Shaping a minibinder against a Flavobacterium RelE/ParE toxin

An isoleucine on one of the target's strands stands out in this site, because it offers a binder both a hydrophobic side chain and a backbone hydrogen bond. The rest of the site includes an acidic helix and a loop bearing adjacent tyrosines. The target is a type II toxin-antitoxin system RelE/ParE family toxin from an unclassified Flavobacterium, possibly just one domain of it. All structures and binding outcomes here are computed, with no affinity measurements behind them.

Target sequence: MRYKSFIENLAKEDLREAVKWYDLQQIGLGKKFLATVKKTINQLKSYPDIAQIRYYEVHTAVMEVYPYLIHYYVDPAIKTIIIIGILHTSRDTSIWDKRK

Starting design, a helical minibinder of 82 residues: ERILSPAERQSIRVQALEAIALIHQLRRQRGSANPERIARLLSAAKRYARALERLYRVSGDASEPWRDYKAAAEEFERALSE

Computed backbone of the complex, before any changes:
């Protein structure tokens, strides 16, 4: 069964910033990045649980070509994957497992 | 007048990601052994996440969003320590 996708506001900002950055490197590269994001999300809509859970039931999906992770959670009740972040792999999330 | 540095903005984004993730987890814990504590923590986490988003999206002077963020962070930390 194919899920729907929803991109939260801050994840939309992440996407906008990444696209802008790649366009500054080379005209048209932002569009290629966006196409890869769309391809990854489409795969996740068909296989919502395929990416590893990292913390707080949040999955991280590795993008092809680009050093970015798509952070999302799965809401089975509404059959939707919810994209909460699209971030460069060099950004660490400092989750304090014992305290949170 | 406060202008966020790139490092501050990155830190705010990571904090927002973590707060959003925790909110989702807490929603799955409603109806657990301590529902009043979960509800208070969820409420504080939501206010914290909202303040972080507002601060992250600010253009120009961040003084008021910064104060709101610090207040929400203090409330959230108090809820965590209960």
């Amino acid at each position: 069964m194919r899920y729907k996708s929803f991109i939260e506001n801050l994840a939309k900002e992440d996407l906008r910033e990444a696209v802008k950055w790649y366009d500054l490197q080379q005209i048209g590269l932002g569009k290629k990045f966006l196409a890869t994001v769309k391809k990854t999300i489409n795969q996740l809509k068909s296989y919502p649980d395929i990416a590893q859970i990292r913390y707080y039931e949040v999955h991280t999906a590795v993008m092809e070509v680009y050093p970015y992770l798509i952070h999302y959670y799965v809401d089975p009740a509404i059959k939707t994957i919810i994209i909460i972040g699209i971030l460069h792999t060099s950004r660490d999330t400092s989750i304090w497992d014992k305290r949170k | 007048e406060r202008i966020l540095s790139p490092a501050e903005r990155q830190s705010i984004r990571v904090q927002a990601l973590e707060a959003i993730a925790l909110i989702h987890q807490l929603r799955r814990q409603r109806g657990s052994a301590n529902p009043e504590r979960i509800a208070r923590l969820l409420s504080a986490a939501k206010r914290y996440a909202r303040a972080l988003e507002r601060l992250y999206r600010v253009s120009g002077d961040a003084s008021e969003p910064w104060r709101d963020y610090k207040a929400a962070a203090e409330e959230f930390e108090r809820a965590l320590s209960e």

That isoleucine is the target's Ile84, and the binder lays Leu17 and Ile20 of its first helix against it. Along the same helix, Arg9 and Arg13 pair with the target's Glu17 and Asp14, while Ala21, Leu22 and Gln25 meet the tyrosine loop. The binder's second helix reaches the target's Leu10, Glu13 and Glu17. Each variant is made from the current lead, initially this design, and compared with it.

Mutating binder arginine 13, in the first helix, to isoleucine has a strongly negative predicted effect. The arginine packs against the target's Leu10, forms a salt bridge with Asp14 and hydrogen bonds to the backbone of Ile84. Isoleucine can offer only packing, and the variant cannot be placed on the target with confidence.

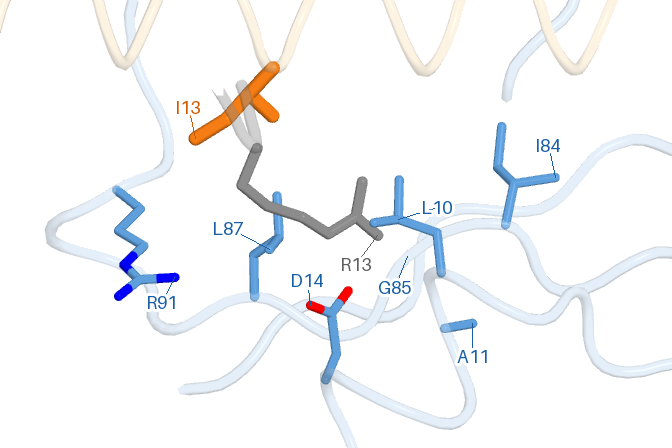
Binder arginine 13 to isoleucine near the target's Leu10, Asp14 and Ile84, with the old side chain gray, the new one orange and target residues blue. Here and below, any dashes link polar atoms that lie close in one sampled model; the description keeps to bonds found in a majority of the models.

With arginine 13 changed to histidine, the predicted effect is also strongly negative. No reliable complex emerges. Histidine can donate a hydrogen bond, but it is shorter and mostly uncharged, so it probably cannot serve both the target's Asp14 and the Ile84 backbone.

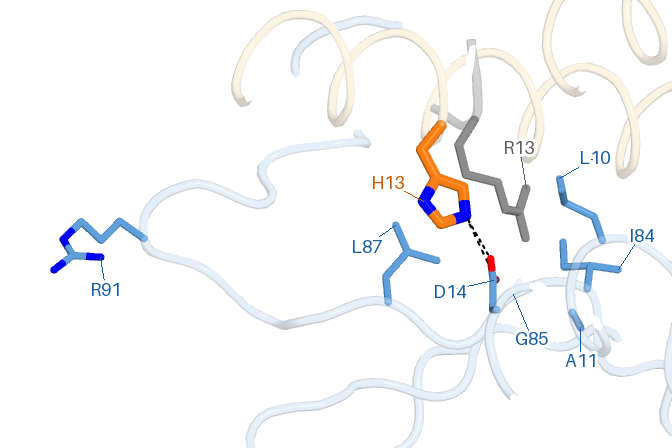
Binder arginine 13 to histidine, with the target's Leu10, Asp14 and Ile84.

Arginine 13 to lysine gives a large negative predicted effect too. The binding mode is uncertain even though the positive charge is retained. I infer that the guanidinium group itself matters, since it reaches farther than lysine's amine and spreads its hydrogen bond donors across a plane.

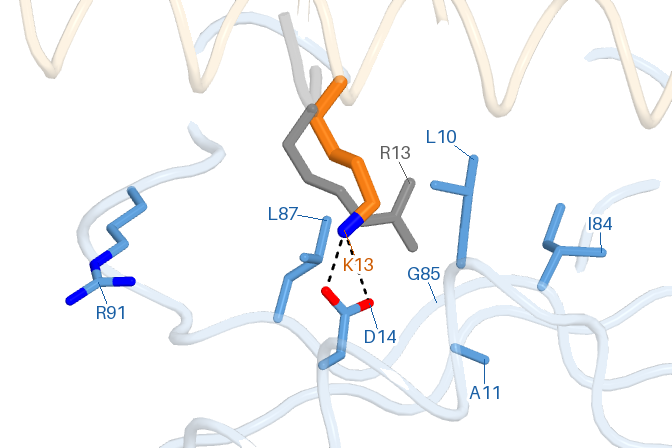
Binder arginine 13 to lysine, beside the target's Asp14, Ile84 and Leu87.

For arginine 13 to asparagine, the predicted effect is negative by a wide margin. The amide is polar but has neither arginine's length nor its charge, and again there is no trustworthy model to inspect. The starting design remains the current lead.

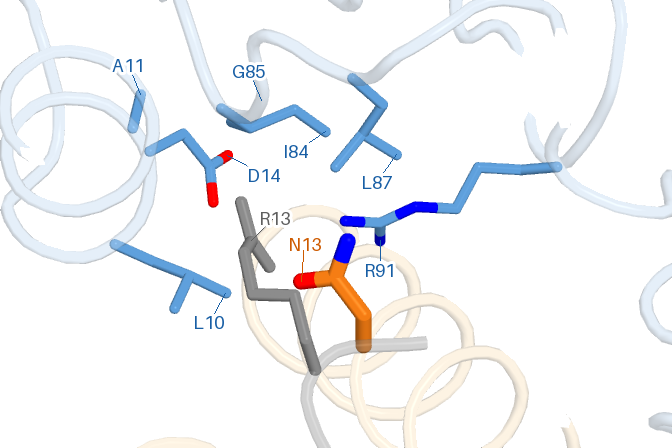
Binder arginine 13 to asparagine, near the target's Leu10, Asp14 and Ile84.

Farther along the first helix, alanine 21 to glycine has a positive predicted effect and becomes the current lead. Alanine rests against the target's Tyr55 and Tyr56, whereas glycine only grazes Tyr56 and Val58. The gains appear elsewhere, as binder Arg13 and Leu17 both pick up the target's Leu87. Glycine usually costs a helix some stability, but losing the methyl group may let this one settle closer to the target's strands.

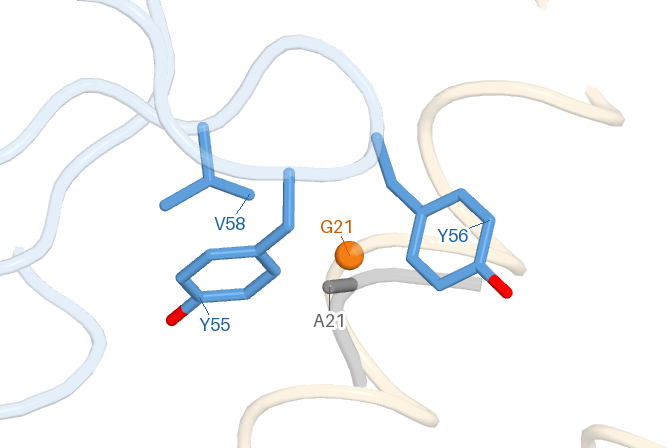
Binder alanine 21 to glycine, with the target's Tyr55, Tyr56 and Val58.

Next door, leucine 22 to tyrosine is neutral in its predicted effect and is not kept. Both side chains lie against the target's Tyr56, so the ring seems to do a job that leucine already does. Binder His24 gains a contact with the target's Glu57, to no evident benefit.

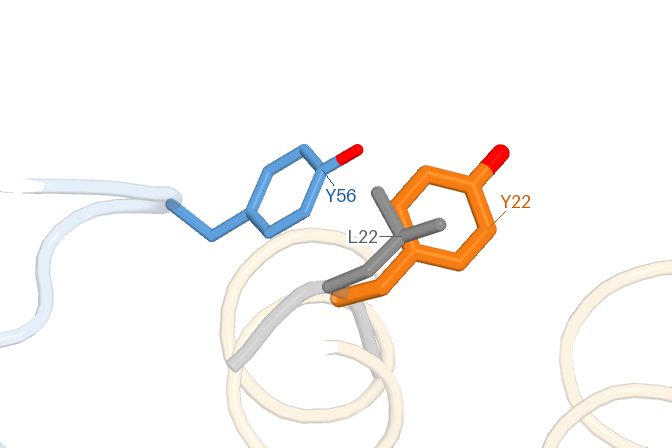
Binder leucine 22 to tyrosine, beside the target's Tyr56.

Shortening glutamate 18, also in the first helix, to serine has essentially no predicted effect. In the current lead the glutamate only brushes the target's Tyr55, Tyr56 and Ile95, and serine stays in faint contact with the tyrosines. There is apparently little to lose here, and the glutamate stays.

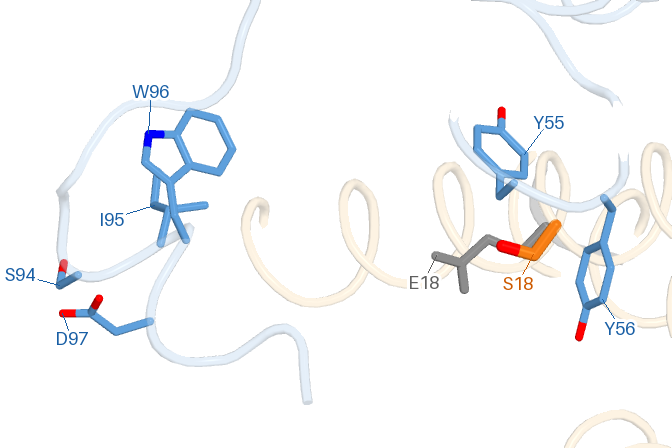
Binder glutamate 18 to serine, with the target's Tyr55, Tyr56 and Ile95.

In the binder's second helix, the predicted effect of tyrosine 48 to tryptophan is negligible. Neither ring makes lasting contact with the target, so the larger aromatic surface presumably finds no partner. The current lead is unchanged.

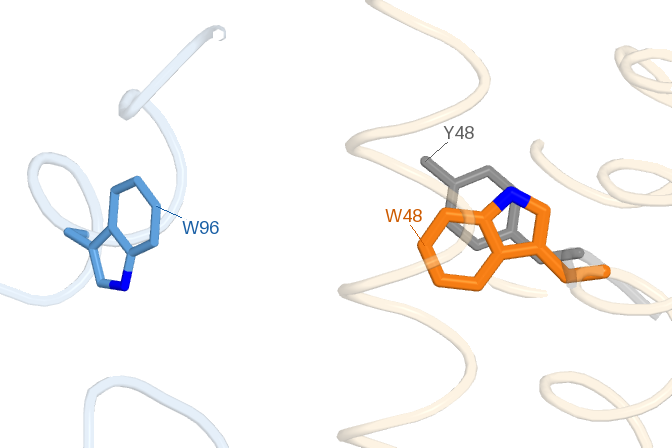
Binder tyrosine 48 to tryptophan, shown with the target's Trp96.

Phenylalanine 76 to leucine, in the third helix, likewise has a neutral predicted effect and is set aside. The position has no consistent contact with the target before or after this exchange of one hydrophobic side chain for another.

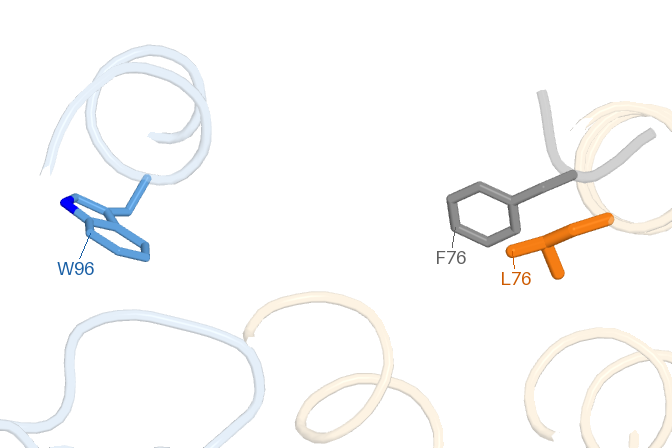
Binder phenylalanine 76 to leucine, shown with the target's Trp96.

A turn later, leucine 80 to tryptophan produces no appreciable predicted effect. Even this much bigger side chain fails to engage the target steadily, which suggests that the third helix lies outside the working interface. Leucine is retained.

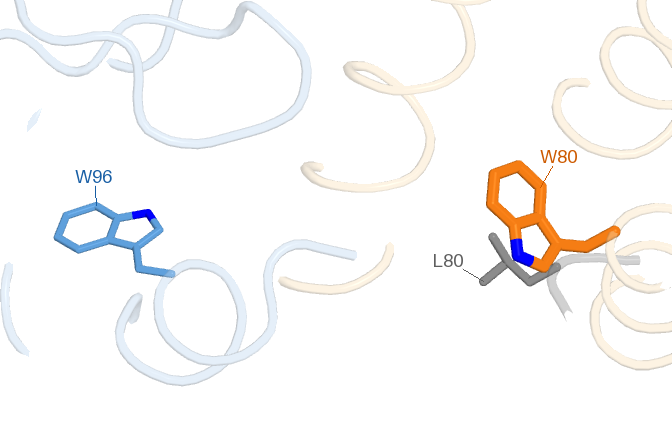
Binder leucine 80 to tryptophan, shown with the target's Trp96.

Back on the first helix, glutamate 18 to arginine is neutral in predicted effect. Where glutamate makes only glancing contacts, arginine packs against the target's Tyr55 and Tyr56 and forms a salt bridge with Asp97. The contacts look better, so they do not explain the outcome; perhaps ordering and desolvating a flexible side chain costs what the pairing earns. The mutation is not carried forward.

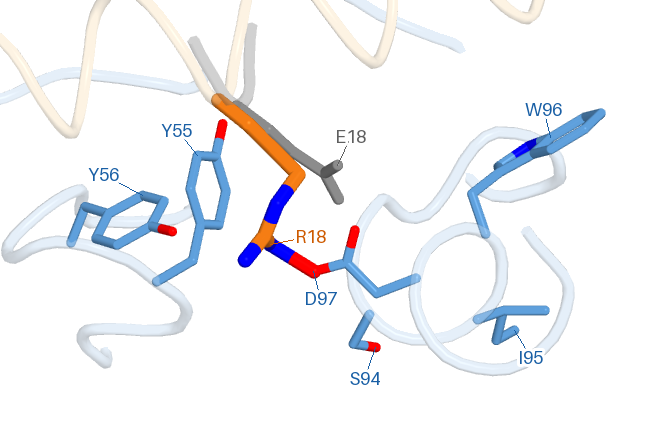
Binder glutamate 18 to arginine, with the target's Tyr55, Tyr56 and Asp97.

When arginine 13 goes to valine, now alongside Gly21, the predicted effect is strongly negative. The arginine here lies against the target's Leu10 and Leu87 while holding Asp14 and the Ile84 backbone. Valine is short and nonpolar, and no dependable binding mode is found. As with the other replacements, the likely cause is the loss of arginine's combined reach, charge and hydrogen bonding.

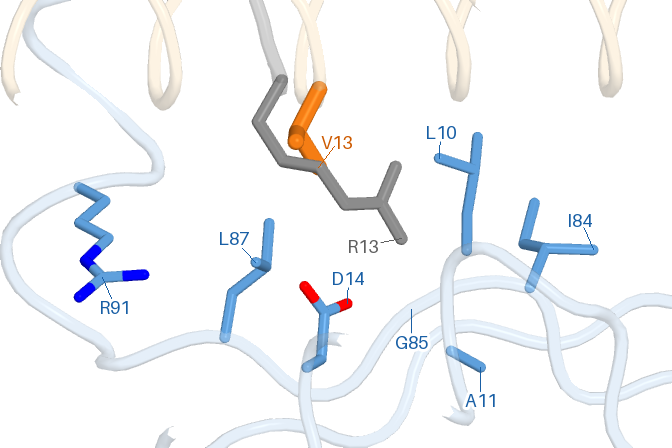
Binder arginine 13 to valine, among the target's Leu10, Asp14, Ile84 and Leu87.

The predicted effect of leucine 22 to lysine is neutral, and leucine stays. Lysine takes over the packing against the target's Tyr56, presumably through its methylene chain. With aliphatic, aromatic and charged residues all faring alike, the position seems to ask only for some carbon surface against that ring.

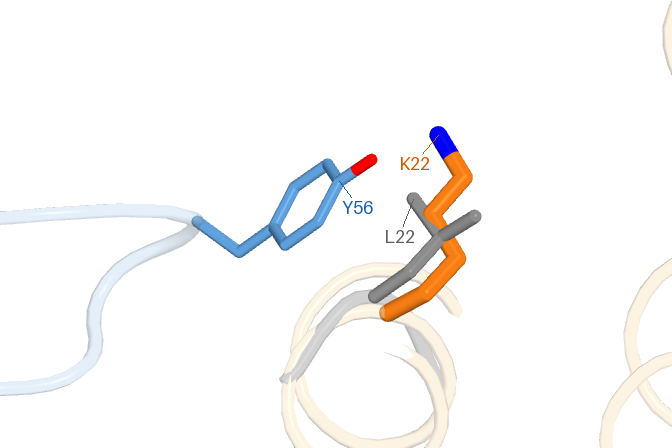
Binder leucine 22 to lysine, beside the target's Tyr56.

Changing the binder's own tyrosine 56, in the second helix, to lysine has a large negative predicted effect. In the current lead this ring packs on the target's Leu10. Lysine gives that up for salt bridges with the target's Glu13 and Glu17, while binder Arg9 loses its own bridge to Glu17. An acidic patch invites a lysine, but this one probably competes with an existing partner while leaving a hydrophobic side chain less well covered.

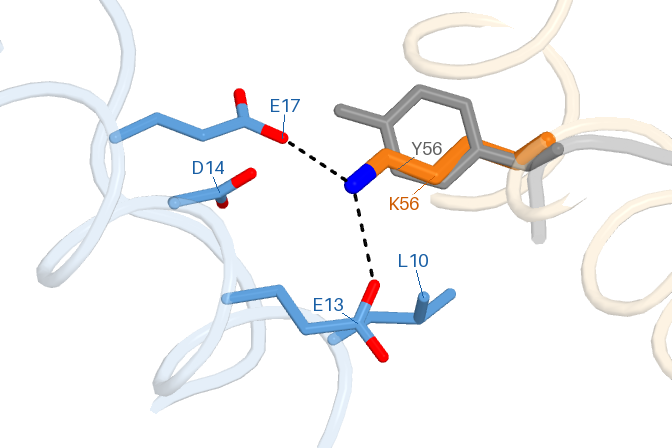
Binder tyrosine 56 to lysine, with the target's Leu10, Glu13 and Glu17.

For leucine 17 to methionine, in the middle of the first helix, the predicted effect is negative. Leucine nestles among the target's Tyr55, His71, Ile84 and Leu87, and methionine keeps only His71 and Leu87. A branched side chain seems to fill this hollow better than a slender, flexible one. A new salt bridge from binder Glu18 to the target's Arg99 does not make up the difference, so Leu17 is retained.

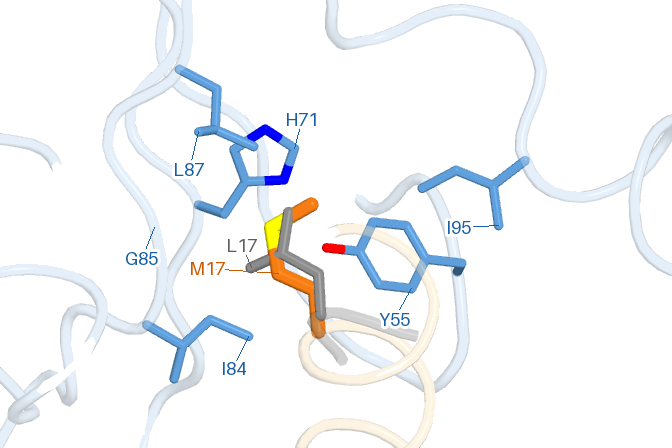
Binder leucine 17 to methionine, among the target's Tyr55, His71, Ile84 and Leu87.

Earlier in the same helix, glutamine 10 to tyrosine has a positive predicted effect. Glutamine simply leans on the target's Arg91. Tyrosine instead packs against Leu87, Ser90 and Thr93 and hydrogen bonds to the backbone of His88 and Ser90. A rigid ring with a polar tip plausibly suits this junction of strand and loop, covering nonpolar surface while satisfying main-chain groups. This variant, carrying Tyr10 and Gly21, becomes the current lead.

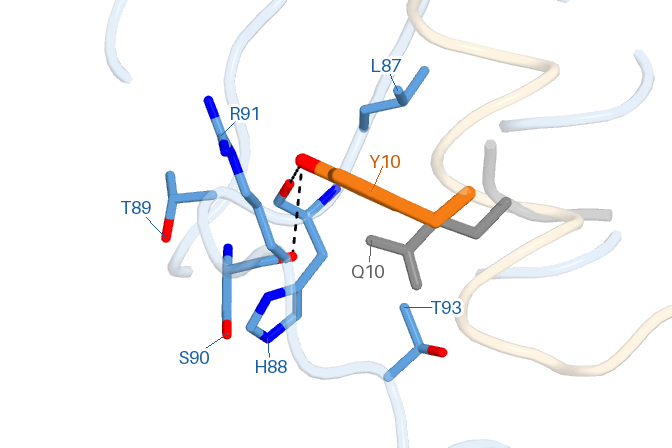
Binder glutamine 10 to tyrosine, with the target's Leu87, His88, Ser90, Arg91 and Thr93.

Glutamine 15 to leucine, again in the first helix, has a neutral predicted effect. The glutamine has no stable partner on the target, while leucine reaches Arg99. Touching a probably mobile side chain near the target's C terminus seems to be worth little, and the mutation is dropped.

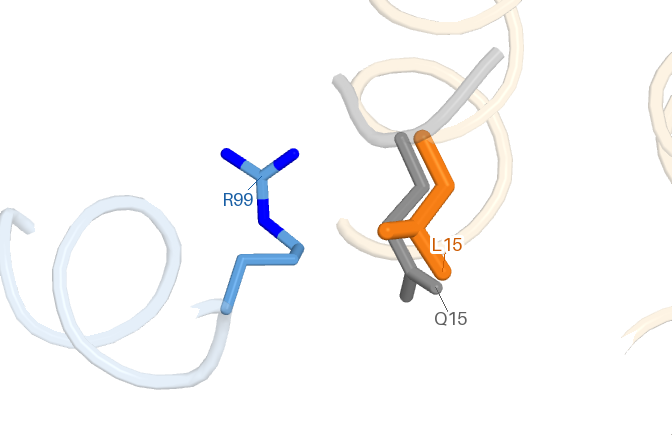
Binder glutamine 15 to leucine, beside the target's Arg99.

Replacing glycine 21 with arginine has a strongly negative predicted effect. Glycine sits just within reach of the target's Tyr56 and Val58, and with arginine there the complex can no longer be modelled confidently. Together with the preference for glycine over alanine, this suggests that the helix passes too close to the loop to accommodate bulk. Gly21 stays.

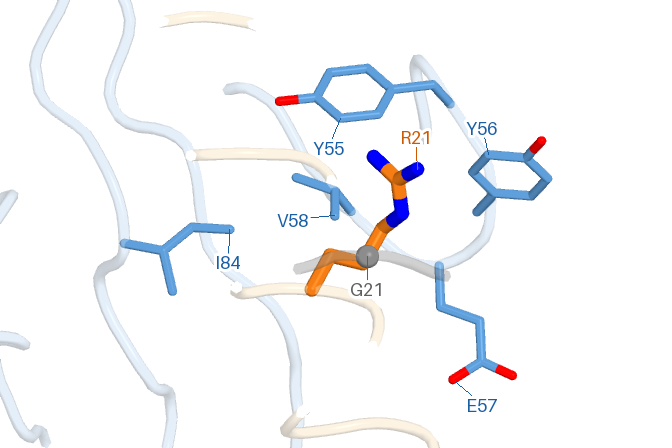
Binder glycine 21 to arginine, with the target's Tyr55, Tyr56, Glu57 and Val58.

With serine 11 of the first helix mutated to aspartate, the predicted effect is negligible. Neither residue holds a contact with the target. Neighboring binder Tyr10 additionally touches the target's Ile95, without apparent advantage, and the current lead stands.

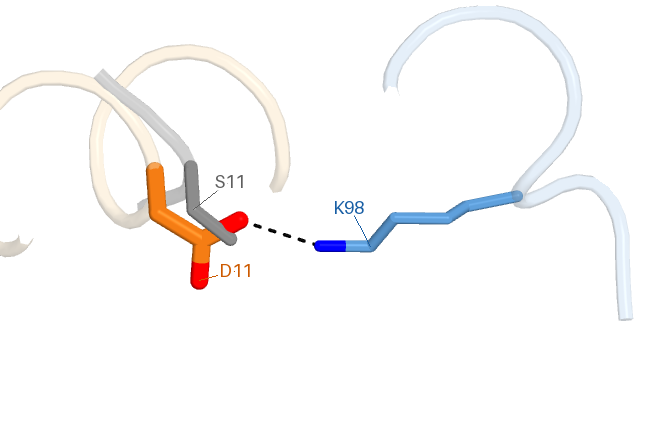
Binder serine 11 to aspartate, shown with the target's Lys98.

The best design overall therefore carries two mutations, alanine 21 to glycine and glutamine 10 to tyrosine. Its interface is modelled with confidence, and its predicted binding is far better than that of the starting design.

Final design: ERILSPAERYSIRVQALEAIGLIHQLRRQRGSANPERIARLLSAAKRYARALERLYRVSGDASEPWRDYKAAAEEFERALSE

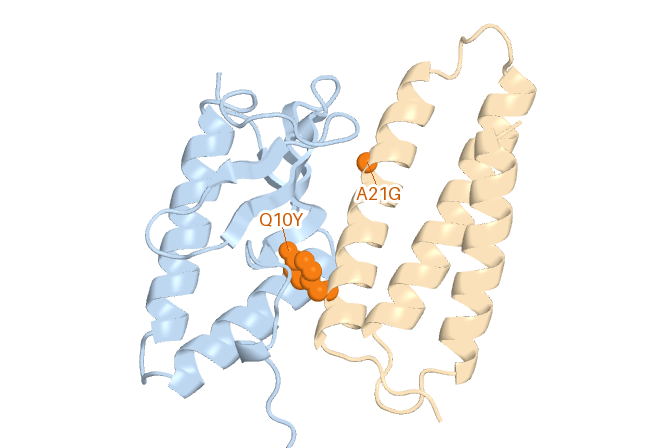
The whole final complex, with the target pale blue, the binder pale orange and the positions that differ from the start as orange spheres.

The predictions favor a binder that presents one closely fitting helix face to this target. They call for arginine at binder position 13, linking the target's Asp14 to the Ile84 backbone, where even lysine is no substitute. They prefer leucine to methionine at 17, against the target's Ile84 and Leu87, and tyrosine to glutamine at 10, along the stretch from Leu87 to Thr93. At 21 they favor glycine, next to the tyrosine loop. On the second helix, they support keeping binder Tyr56 over the target's Leu10. The salt bridges from binder Arg9, Arg28 and Arg57 to the target's Glu17, Glu57 and Glu13 persist in the final model, although those arginines are never mutated.

Binder positions 11, 15, 18, 22, 48, 76 and 80 tolerate the substitutions tried, with no predicted gain. What the predictions argue against is replacing Arg13, crowding position 21, loosening the packing at 17, or trading the ring at 56 for a charge that competes for an already paired carboxylate.